A binder for this site on the Pseudomonas bleomycin resistance protein must cover a chemically mixed surface, where aromatic rings and prolines lie among charged side chains and exposed backbone. The problem is to bury the nonpolar parts without leaving polar groups short of partners. Here the binder is a nanobody, changed a few substitutions at a time. Nothing has been assayed, and all structures and effects on binding are a model's predictions.

Target sequence: MFKLNALVPELIVSDLQHSLYFYCDVLGFRVEYDRPEDQFAFLSFGNSQIMLEQDWHDDSPWRVGPLEPPYGRGINLSIECLDAQALVCALEKAGWPVRRPVEEHWYRSNDRQFGQRNFLVLDPDGYLLRFAEEIGMK

Starting nanobody: EVQLVESGGGQVETGGSLRLSCQASGSTSNIILMAWFRQRPGKEREFVATIITVPGITTYGSSVKGRFTISRDNAKSTVYLQMNSLKPEDTAVYYCYALGVWGFSWGQGTQVTVSS

This is the structural model for those sequences.
């Protein structure tokens, strides 16, 4: 049994199979479980977890109002990865351009700095993803 | 930025066919995917079909699968929606959508009316 994170975002998607192609086939996310009858999938990538559910267009407590692409305006998901450049290469091989290439950044945390290589990519519905590879402390 | 112009809408009888076109112009090299959505009377926009620009992978909404086909002419930056076996419930304004690396675009919409 996998361990459920304390926070797991659920993304409403326009087409679950298209999203599964992007997350699983291109980026290597794993389907932990699904409910095909609900057009729902629970995904993991390392320790990160997200849920995907296809928009039913009904009156649901999950929907705050009408949805219009791009989805997720004003949010971005930071997802830890082991090799940011390998993910960019996988995206390029699939013909999926990135929003921002891998860049190295150092961020202050109290009296130390931590480093990341990160890049930005949009998923099929326009959800903004930041894949972050930690590269150390100094 | 990308501008999208739809064409090919009109009135057709149940069981008929129509072909919609969407011409993209502007910064078309940054497009990730193009898609068709539709808005039926009194409903919100819903997904119809999408095509990833490379390698041309297509997906379809369940209500249109097997009846509609999305295709792309990369040289002309044009996406098509071939609609066959049309039903009255396909009556809607059809919108072209493009998701690019720096933003998105919607077309103006084209009306499709399927009469019984």
């Amino acid at each position: 049994m996998f361990k459920l994170n304390a926070l797991v975002p659920e993304l409403i998607v326009s087409d679950l199979q298209h999203s599964l192609y992007f997350y699983c086939d291109v980026l290597g996310f794993r389907v932990e479980y699904d409910r095909p009858e609900d057009q729902f999938a629970f995904l993991s990538f390392g320790n990160s977890q997200i849920m995907l559910e296809q928009d039913w267009h009904d009156d649901s407590p999950w929907r705050v109002g009408p949805l219009e692409p791009p989805y997720g305006r004003g949010i971005n998901l930071s997802i830890e990865c082991l090799d940011a450049q390998a993910l960019v290469c996988a995206l390029e091989k699939a013909g999926w351009p990135v929003r921002r290439p891998v860049e190295e950044h150092w961020y202050r945390s109290n009296d130390r700095q931590f480093g990341q290589r990160n890049f930005l990519v949009l998923d099929p519905d326009g959800y903004l993803l930041r894949f972050a590879e930690e590269i150390g402390m100094k | 930025e990308v501008q999208l112009v739809e064409s090919g809408g009109g009135q057709v009888e149940t069981g008929g066919s129509l072909r919609l076109s969407c011409q993209a112009s502007g910064s078309t090299s940054n497009i990730i995917l193009m898609a068709w959505f539709r808005q039926r009377p009194g409903k919100e926009r819903e997904f119809v079909a999408t095509i990833i620009t490379v390698p041309g992978i297509t997906t379809y909404g369940s209500s249109v699968k097997g009846r509609f086909t999305i295709s792309r002419d990369n040289a002309k930056s044009t996406v098509y929606l071939q609609m066959n076996s049309l039903k009255p419930e396909d009556t809607a304004v059809y919108y072209c959508y493009a998701l690019g690396v720096w933003g998105f675009s919607w077309g103006q919409g084209t009306q499709v009316t399927v009469s019984s």

Residues are numbered sequentially along each chain, not by an antibody scheme. The nanobody's CDR1 loop meets target W96, P97 and P124, while CDR2 lies along target H18 and Y21. CDR3 reaches target P97 to R99, and the framework faces the target loop around P69. Substitutions always refer to the binder. Each mutant is made from the running best, initially the starting nanobody, and compared with it.

By the model's reckoning, L99M+V101I is a far weaker binder than the running best. In CDR3, L99 rests against target P124 and G126, while V101 contacts target P97 and V98 and makes a backbone hydrogen bond to target R99. The mutant cannot be placed reliably. Both replacements remain hydrophobic, which suggests that shape matters in at least one of these positions.

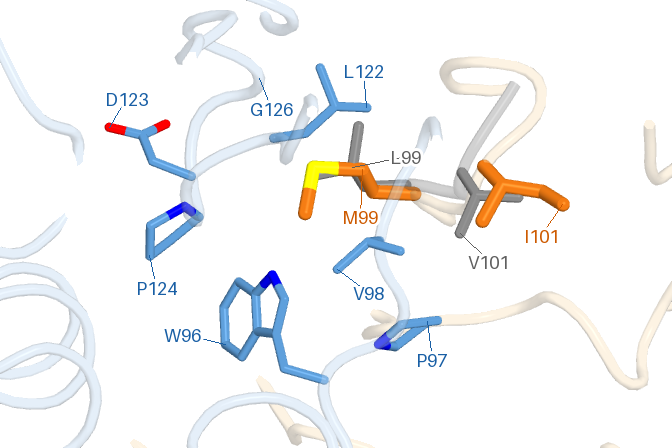
V101I and L99M are laid onto the earlier pose near target P97, V98, P124 and G126, with old side chains gray, new ones orange and target residues blue. Here and below, any dashes link polar atoms that lie close in one sampled model; some don't hold up in repeat predictions, and the text doesn't count them.

For I32Q+Y97R+L99T, the predicted verdict is a large loss. Binder I32 in CDR1 ordinarily covers target W96 and P97, and binder Y97 in CDR3 lies on target P69. All three substitutions bring more polar groups to largely nonpolar contacts, where shedding water is costly. That is a plausible cause, although no dependable pose emerges to confirm it.

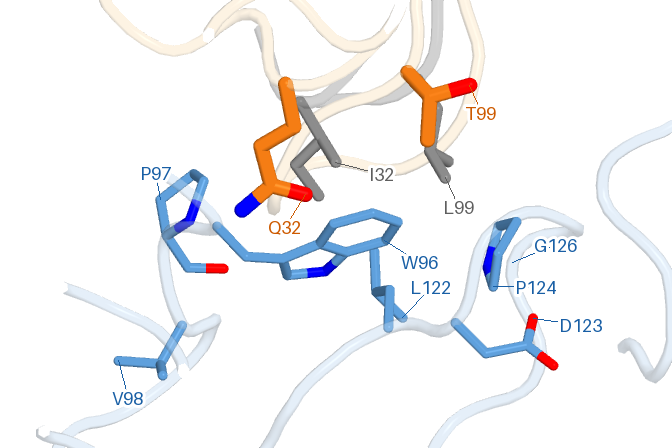
I32Q and L99T are overlaid on the earlier pose beside target W96, P97, P124 and G126.

The computed effect of P55Q+G100I+V101W is unfavorable for binding. P55 in CDR2 only grazes target Y21 and A94, and G100 in CDR3 brushes target L122. The mutant's position is uncertain, but two much larger side chains now sit together in CDR3, and they may crowd the backbone pairing with target R99.

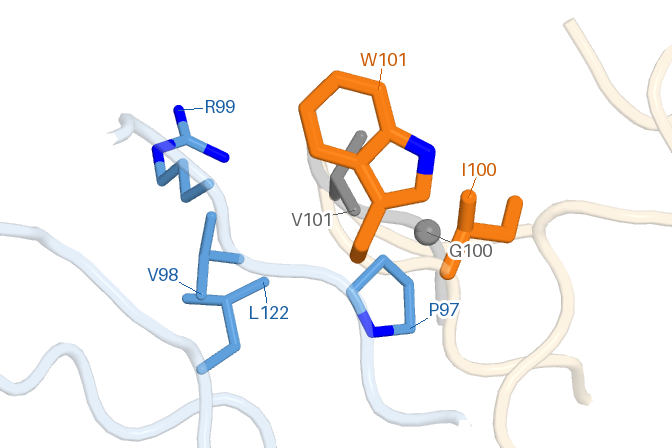
V101W and G100I are shown with target P97, V98, R99 and L122.

V54N+W102Y is classed by the model as affinity-enhancing. In CDR2, valine's contact with target G95 gives way to a light touch by asparagine on A94 and G95. In CDR3, tyrosine skims target R99 just as tryptophan does. Framework E44 gains a hydrogen bond to target H57, but binder T59 loses its bond to target D15 and binder L99 leaves target P124. These contacts do not readily explain the gain. Both substitutions are carried forward.

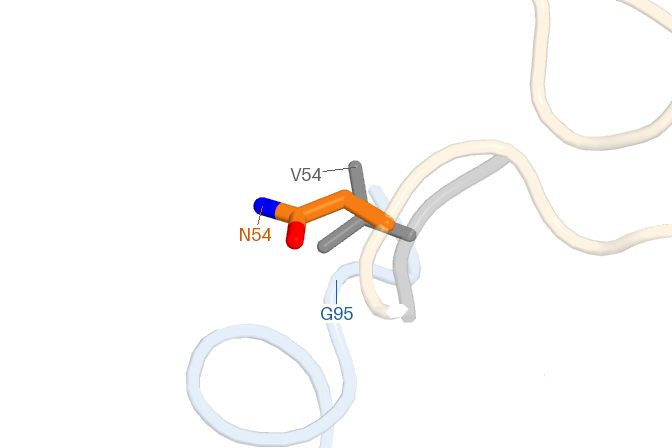
V54N is shown beside target G95.

Predicted binding by N30D+P55K+F104W surpasses that of the running best. Where proline only brushes target A94, K55 lies against A94 and G95 and hydrogen-bonds to the backbone of target K93. Lysine suits such a spot, offering both a hydrocarbon stem and a donor for an exposed carbonyl. In CDR3, the larger ring of W104 keeps phenylalanine's contact with target P70 and also reaches R73. Binder N54 gains a bond to the backbone of target G95, while position 30 in CDR1 has no lasting contact before or after. The added contacts plausibly share the credit, and all three substitutions are kept.

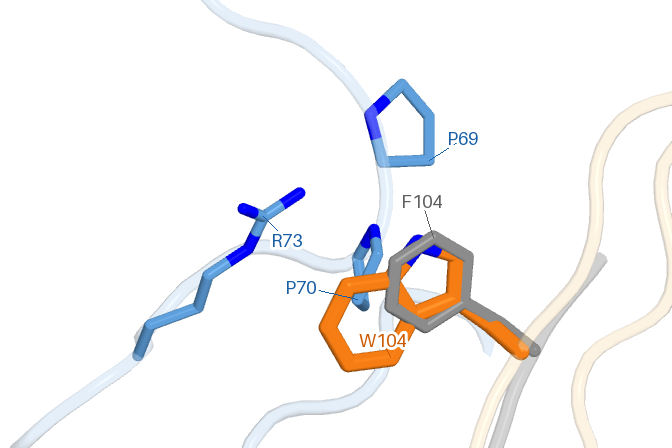
F104W is shown with target P69, P70 and R73.

Versus the running best, L33K+I52L+G100N is expected to bind far worse. L33 in CDR1 normally touches target P124, and I52 in CDR2 sits against target Y21 and W96. The mutant puts a charge at the first contact, moves a side-chain branch at the second and adds an amide near target L122. Any of these could be costly, and without a trustworthy pose they cannot be told apart.

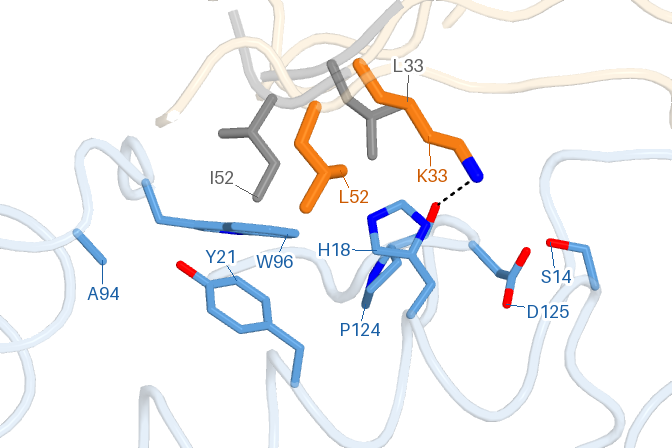
I52L and L33K appear with target H18, Y21, W96 and P124.

The model reckons I32F+G100N a much weaker binder than the running best. Binder I32 now touches target W96, P97 and L122, whereas phenylalanine keeps only the first two. N100, like glycine, hardly meets target L122. In the framework, E44 gains contact with target P66 and E46 loses target H57. A flat ring may fit less well than branched isoleucine, but the asparagine could equally be responsible.

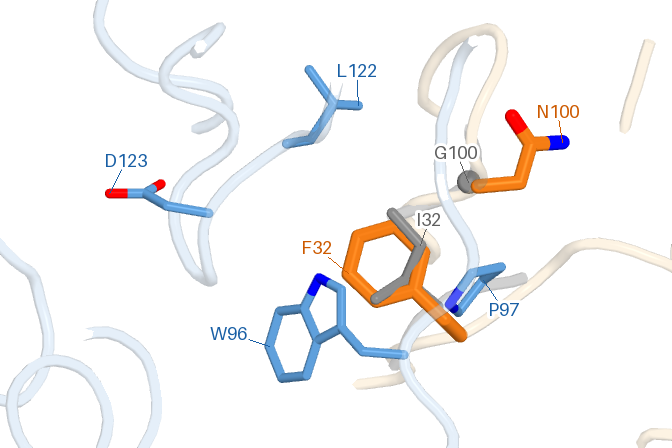
I32F and G100N are shown near target W96, P97 and L122.

For I57P+G103D, the computed verdict is a gain. Proline retains isoleucine's contact with target Y21, and position 103 in CDR3 makes no persistent contact either way. Binder K55 loses its contact with target G95, so the interface offers no clear explanation. Both replacements restrict backbone freedom and may help hold their loops in shape. The pair joins the running best.

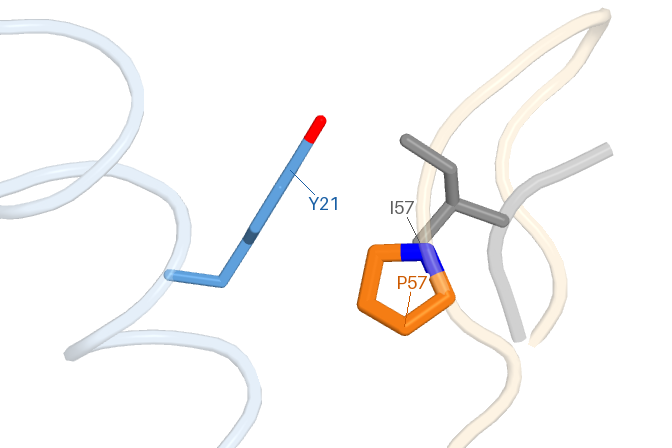
I57P is shown next to target Y21.

The predicted effect of G56I+T59H+W104L is strongly unfavorable for binding. In the running best, CDR2 residue G56 just touches target Y21, T59 again hydrogen-bonds to target D15 and lies on H18, and W104 spans target P70 and R73. No reliable complex is obtained for the mutant. Added bulk in CDR2, removal of the threonine hydroxyl and loss of the broad indole ring are all possible causes.

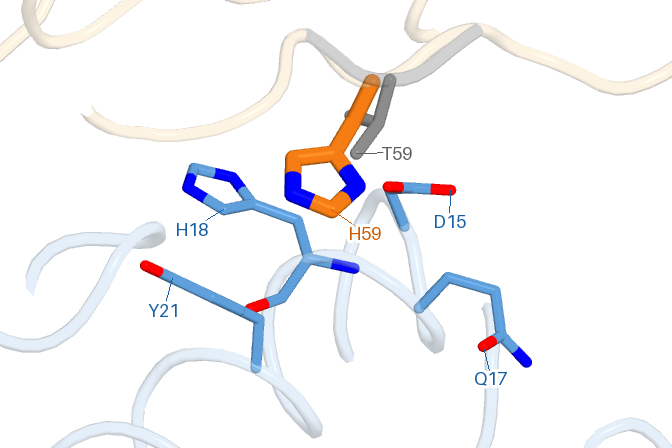
T59H is shown among target D15, Q17, H18 and Y21.

T53I+N54A+G100A is predicted to be affinity-enhancing. Binder N54 has by now no stable contact, and alanine's methyl group settles against target G95. Position 53 in CDR2 stays clear of the target, and A100 brushes target L122 as glycine does. Nearby, binder L99 gains contact with target L122 and binder Y102 with target R99, although W104 loses target R73. Small side chains may permit a closer fit, but no substitution is tested alone. All three are carried forward.

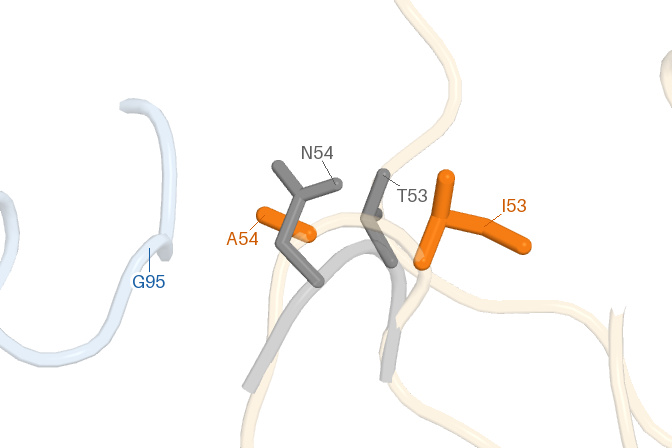
N54A and T53I are shown with target G95.

Modelled binding by I32E+Y97S trails that of the running best by a wide margin, and the mutant has no convincing pose. Glutamate brings a charge to the nonpolar patch of target W96, P97 and L122, while serine removes the ring that covers target P69. Either change would be expected to weaken hydrophobic packing.

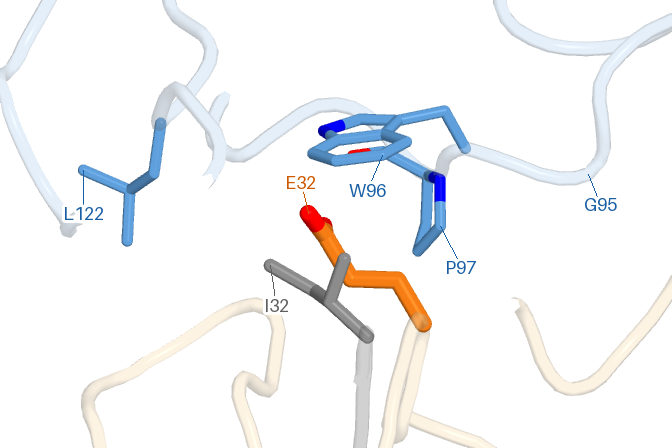
I32E is shown with target G95, W96, P97 and L122.

Compared with the running best, G56F+T59N+Y97W is predicted to bind much worse. Where glycine only grazes target Y21, F56 contacts Y21, F22, V26 and W96. N59 preserves the bond to target D15, and binder W97 extends from target P69 to P70. Binder E44 also gains a bond to the backbone of target L67. However, binder F37 leaves target S14, I52 leaves target Y21, and K55 loses its bond to target K93. The larger side chains may win their contacts by displacing better ones.

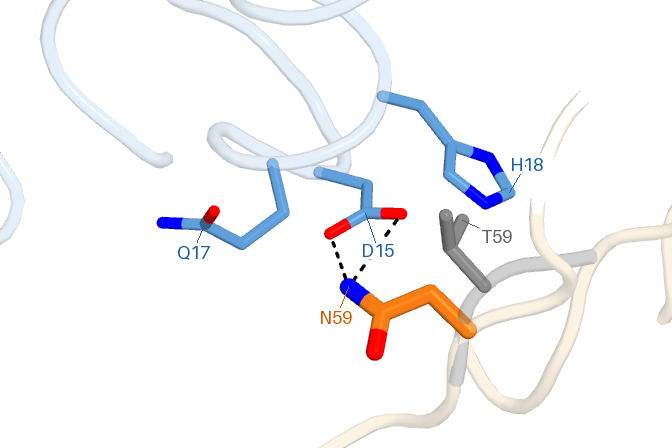
T59N is shown with target D15, Q17 and H18.

By the model's estimate, P57M+T59S is a weaker binder than the running best. Methionine still touches target Y21 but lacks proline's rigidity. Serine keeps the bond to target D15 yet loses threonine's contact with target H18, and framework F37 loses target S14. This suggests that threonine's methyl group is useful alongside its hydroxyl, though the change at 57 may also contribute.

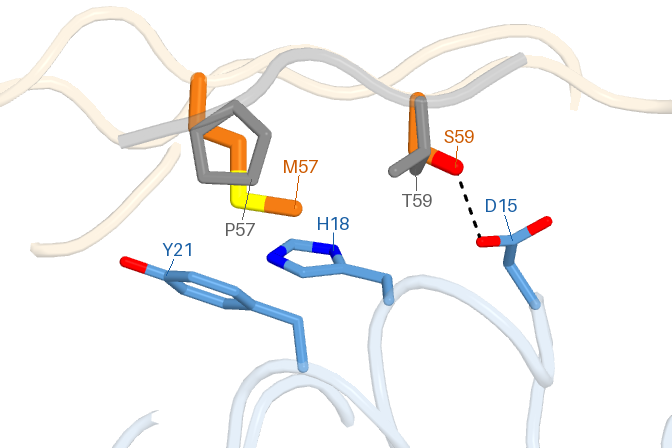
T59S and P57M appear beside target D15, H18 and Y21.

The model's verdict on I32H+I52V is a large loss. Histidine retains target W96 and P97 but misses L122. Valine, one carbon smaller than isoleucine, keeps target W96 while losing H18 and Y21. Binder L33 shifts from target P124 to W96, and the bonds from binder K55 to target K93 and from binder T59 to target D15 disappear. Poorer filling at these two positions may unseat the neighboring residues.

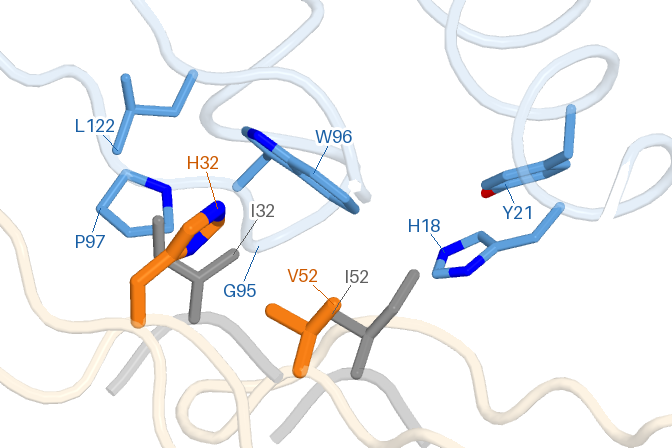
I52V and I32H are shown with target H18, Y21, W96, P97 and L122.

The modelled effect of I52Y+T59Q+Y97H on binding is highly unfavorable. Y52 adds a hydrogen bond to target H18 but gives up target Y21. Q59 stays on target H18 without bonding to D15, and binder H97 still meets target P69. Binder L33 loses target P124, L99 loses target G126, and K55 loses its bond to target K93. The new hydrogen bond apparently cannot repay this wider disruption.

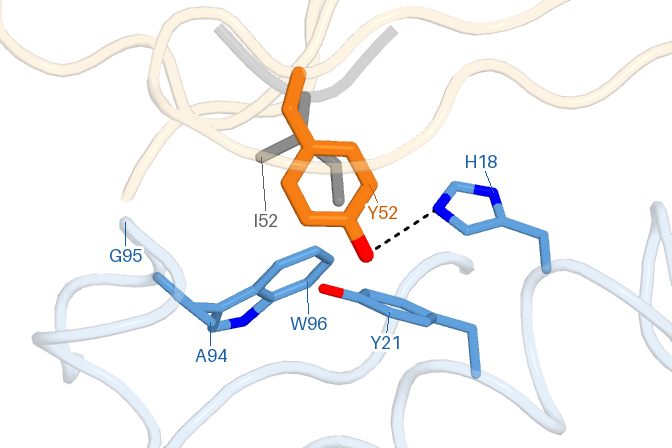
I52Y is shown among target H18, Y21, A94 and W96.

A54N+G56T+Y102T is classed in the prediction as sharply affinity-lowering. N54 touches target G95 as alanine does, and T56 makes firmer contact than glycine, on target Y21 and A94. Binder K55, between them, loses its bond to target K93. Y102 in the running best both lies along target R99 and bonds to its backbone, whereas threonine scarcely reaches it. Because an earlier running best accommodates N54, positions 56 and 102 are the likelier sources of the loss.

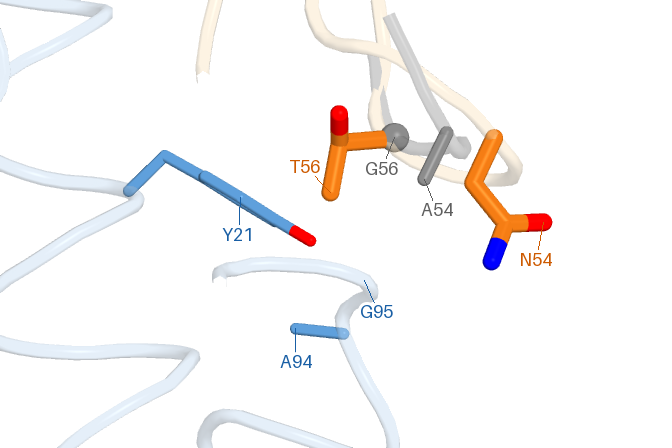
A54N and G56T are shown near target Y21, A94 and G95.

The best design overall carries N30D, T53I, V54A, P55K, I57P, G100A, W102Y, G103D and F104W. It is predicted to bind far better than the starting nanobody, and its interface is modelled with confidence.

Final nanobody: EVQLVESGGGQVETGGSLRLSCQASGSTSDIILMAWFRQRPGKEREFVATIIIAKGPTTYGSSVKGRFTISRDNAKSTVYLQMNSLKPEDTAVYYCYALAVYDWSWGQGTQVTVSS

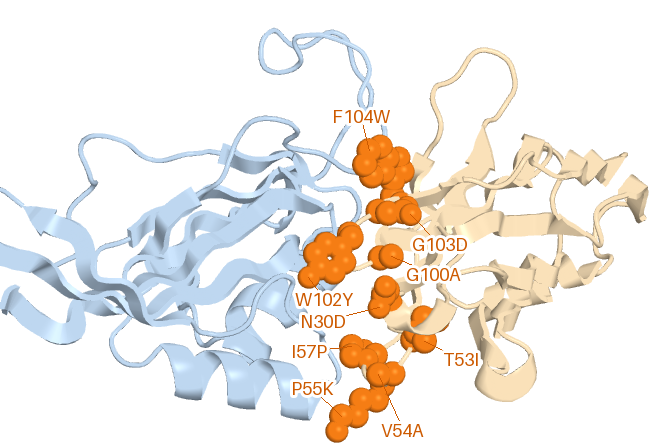
The whole final complex is shown with the target pale blue, the binder pale orange and the side chains that differ from the start as orange spheres.

The predictions favor a binder that covers this target's nonpolar patches with closely fitting side chains. They retain binder I32 on target W96, P97 and L122, binder I52 on target H18, Y21 and W96, and binder L33, L99 and V101 on target P124, G126 and P97, respectively. Aromatic rings suit binder positions 97 and 104, over target P69 and P70, and position 102, along target R99. Small residues are favored at binder positions 54, 56 and 100, with proline at 57 against target Y21.

Among polar contacts, the predictions favor binder T59 bonding to target D15, binder K55 reaching the backbone of target K93, and CDR3 bonding to the backbone of target R99. Framework E44 and R45, never varied, supply salt bridges to target R63 and E68. Because substitutions come in groups, each single preference remains an inference. The modelled pattern argues against charged or polar groups on the nonpolar patches, against reshaping binder I32 or I52, and against bulk at binder position 56, even where it adds contacts.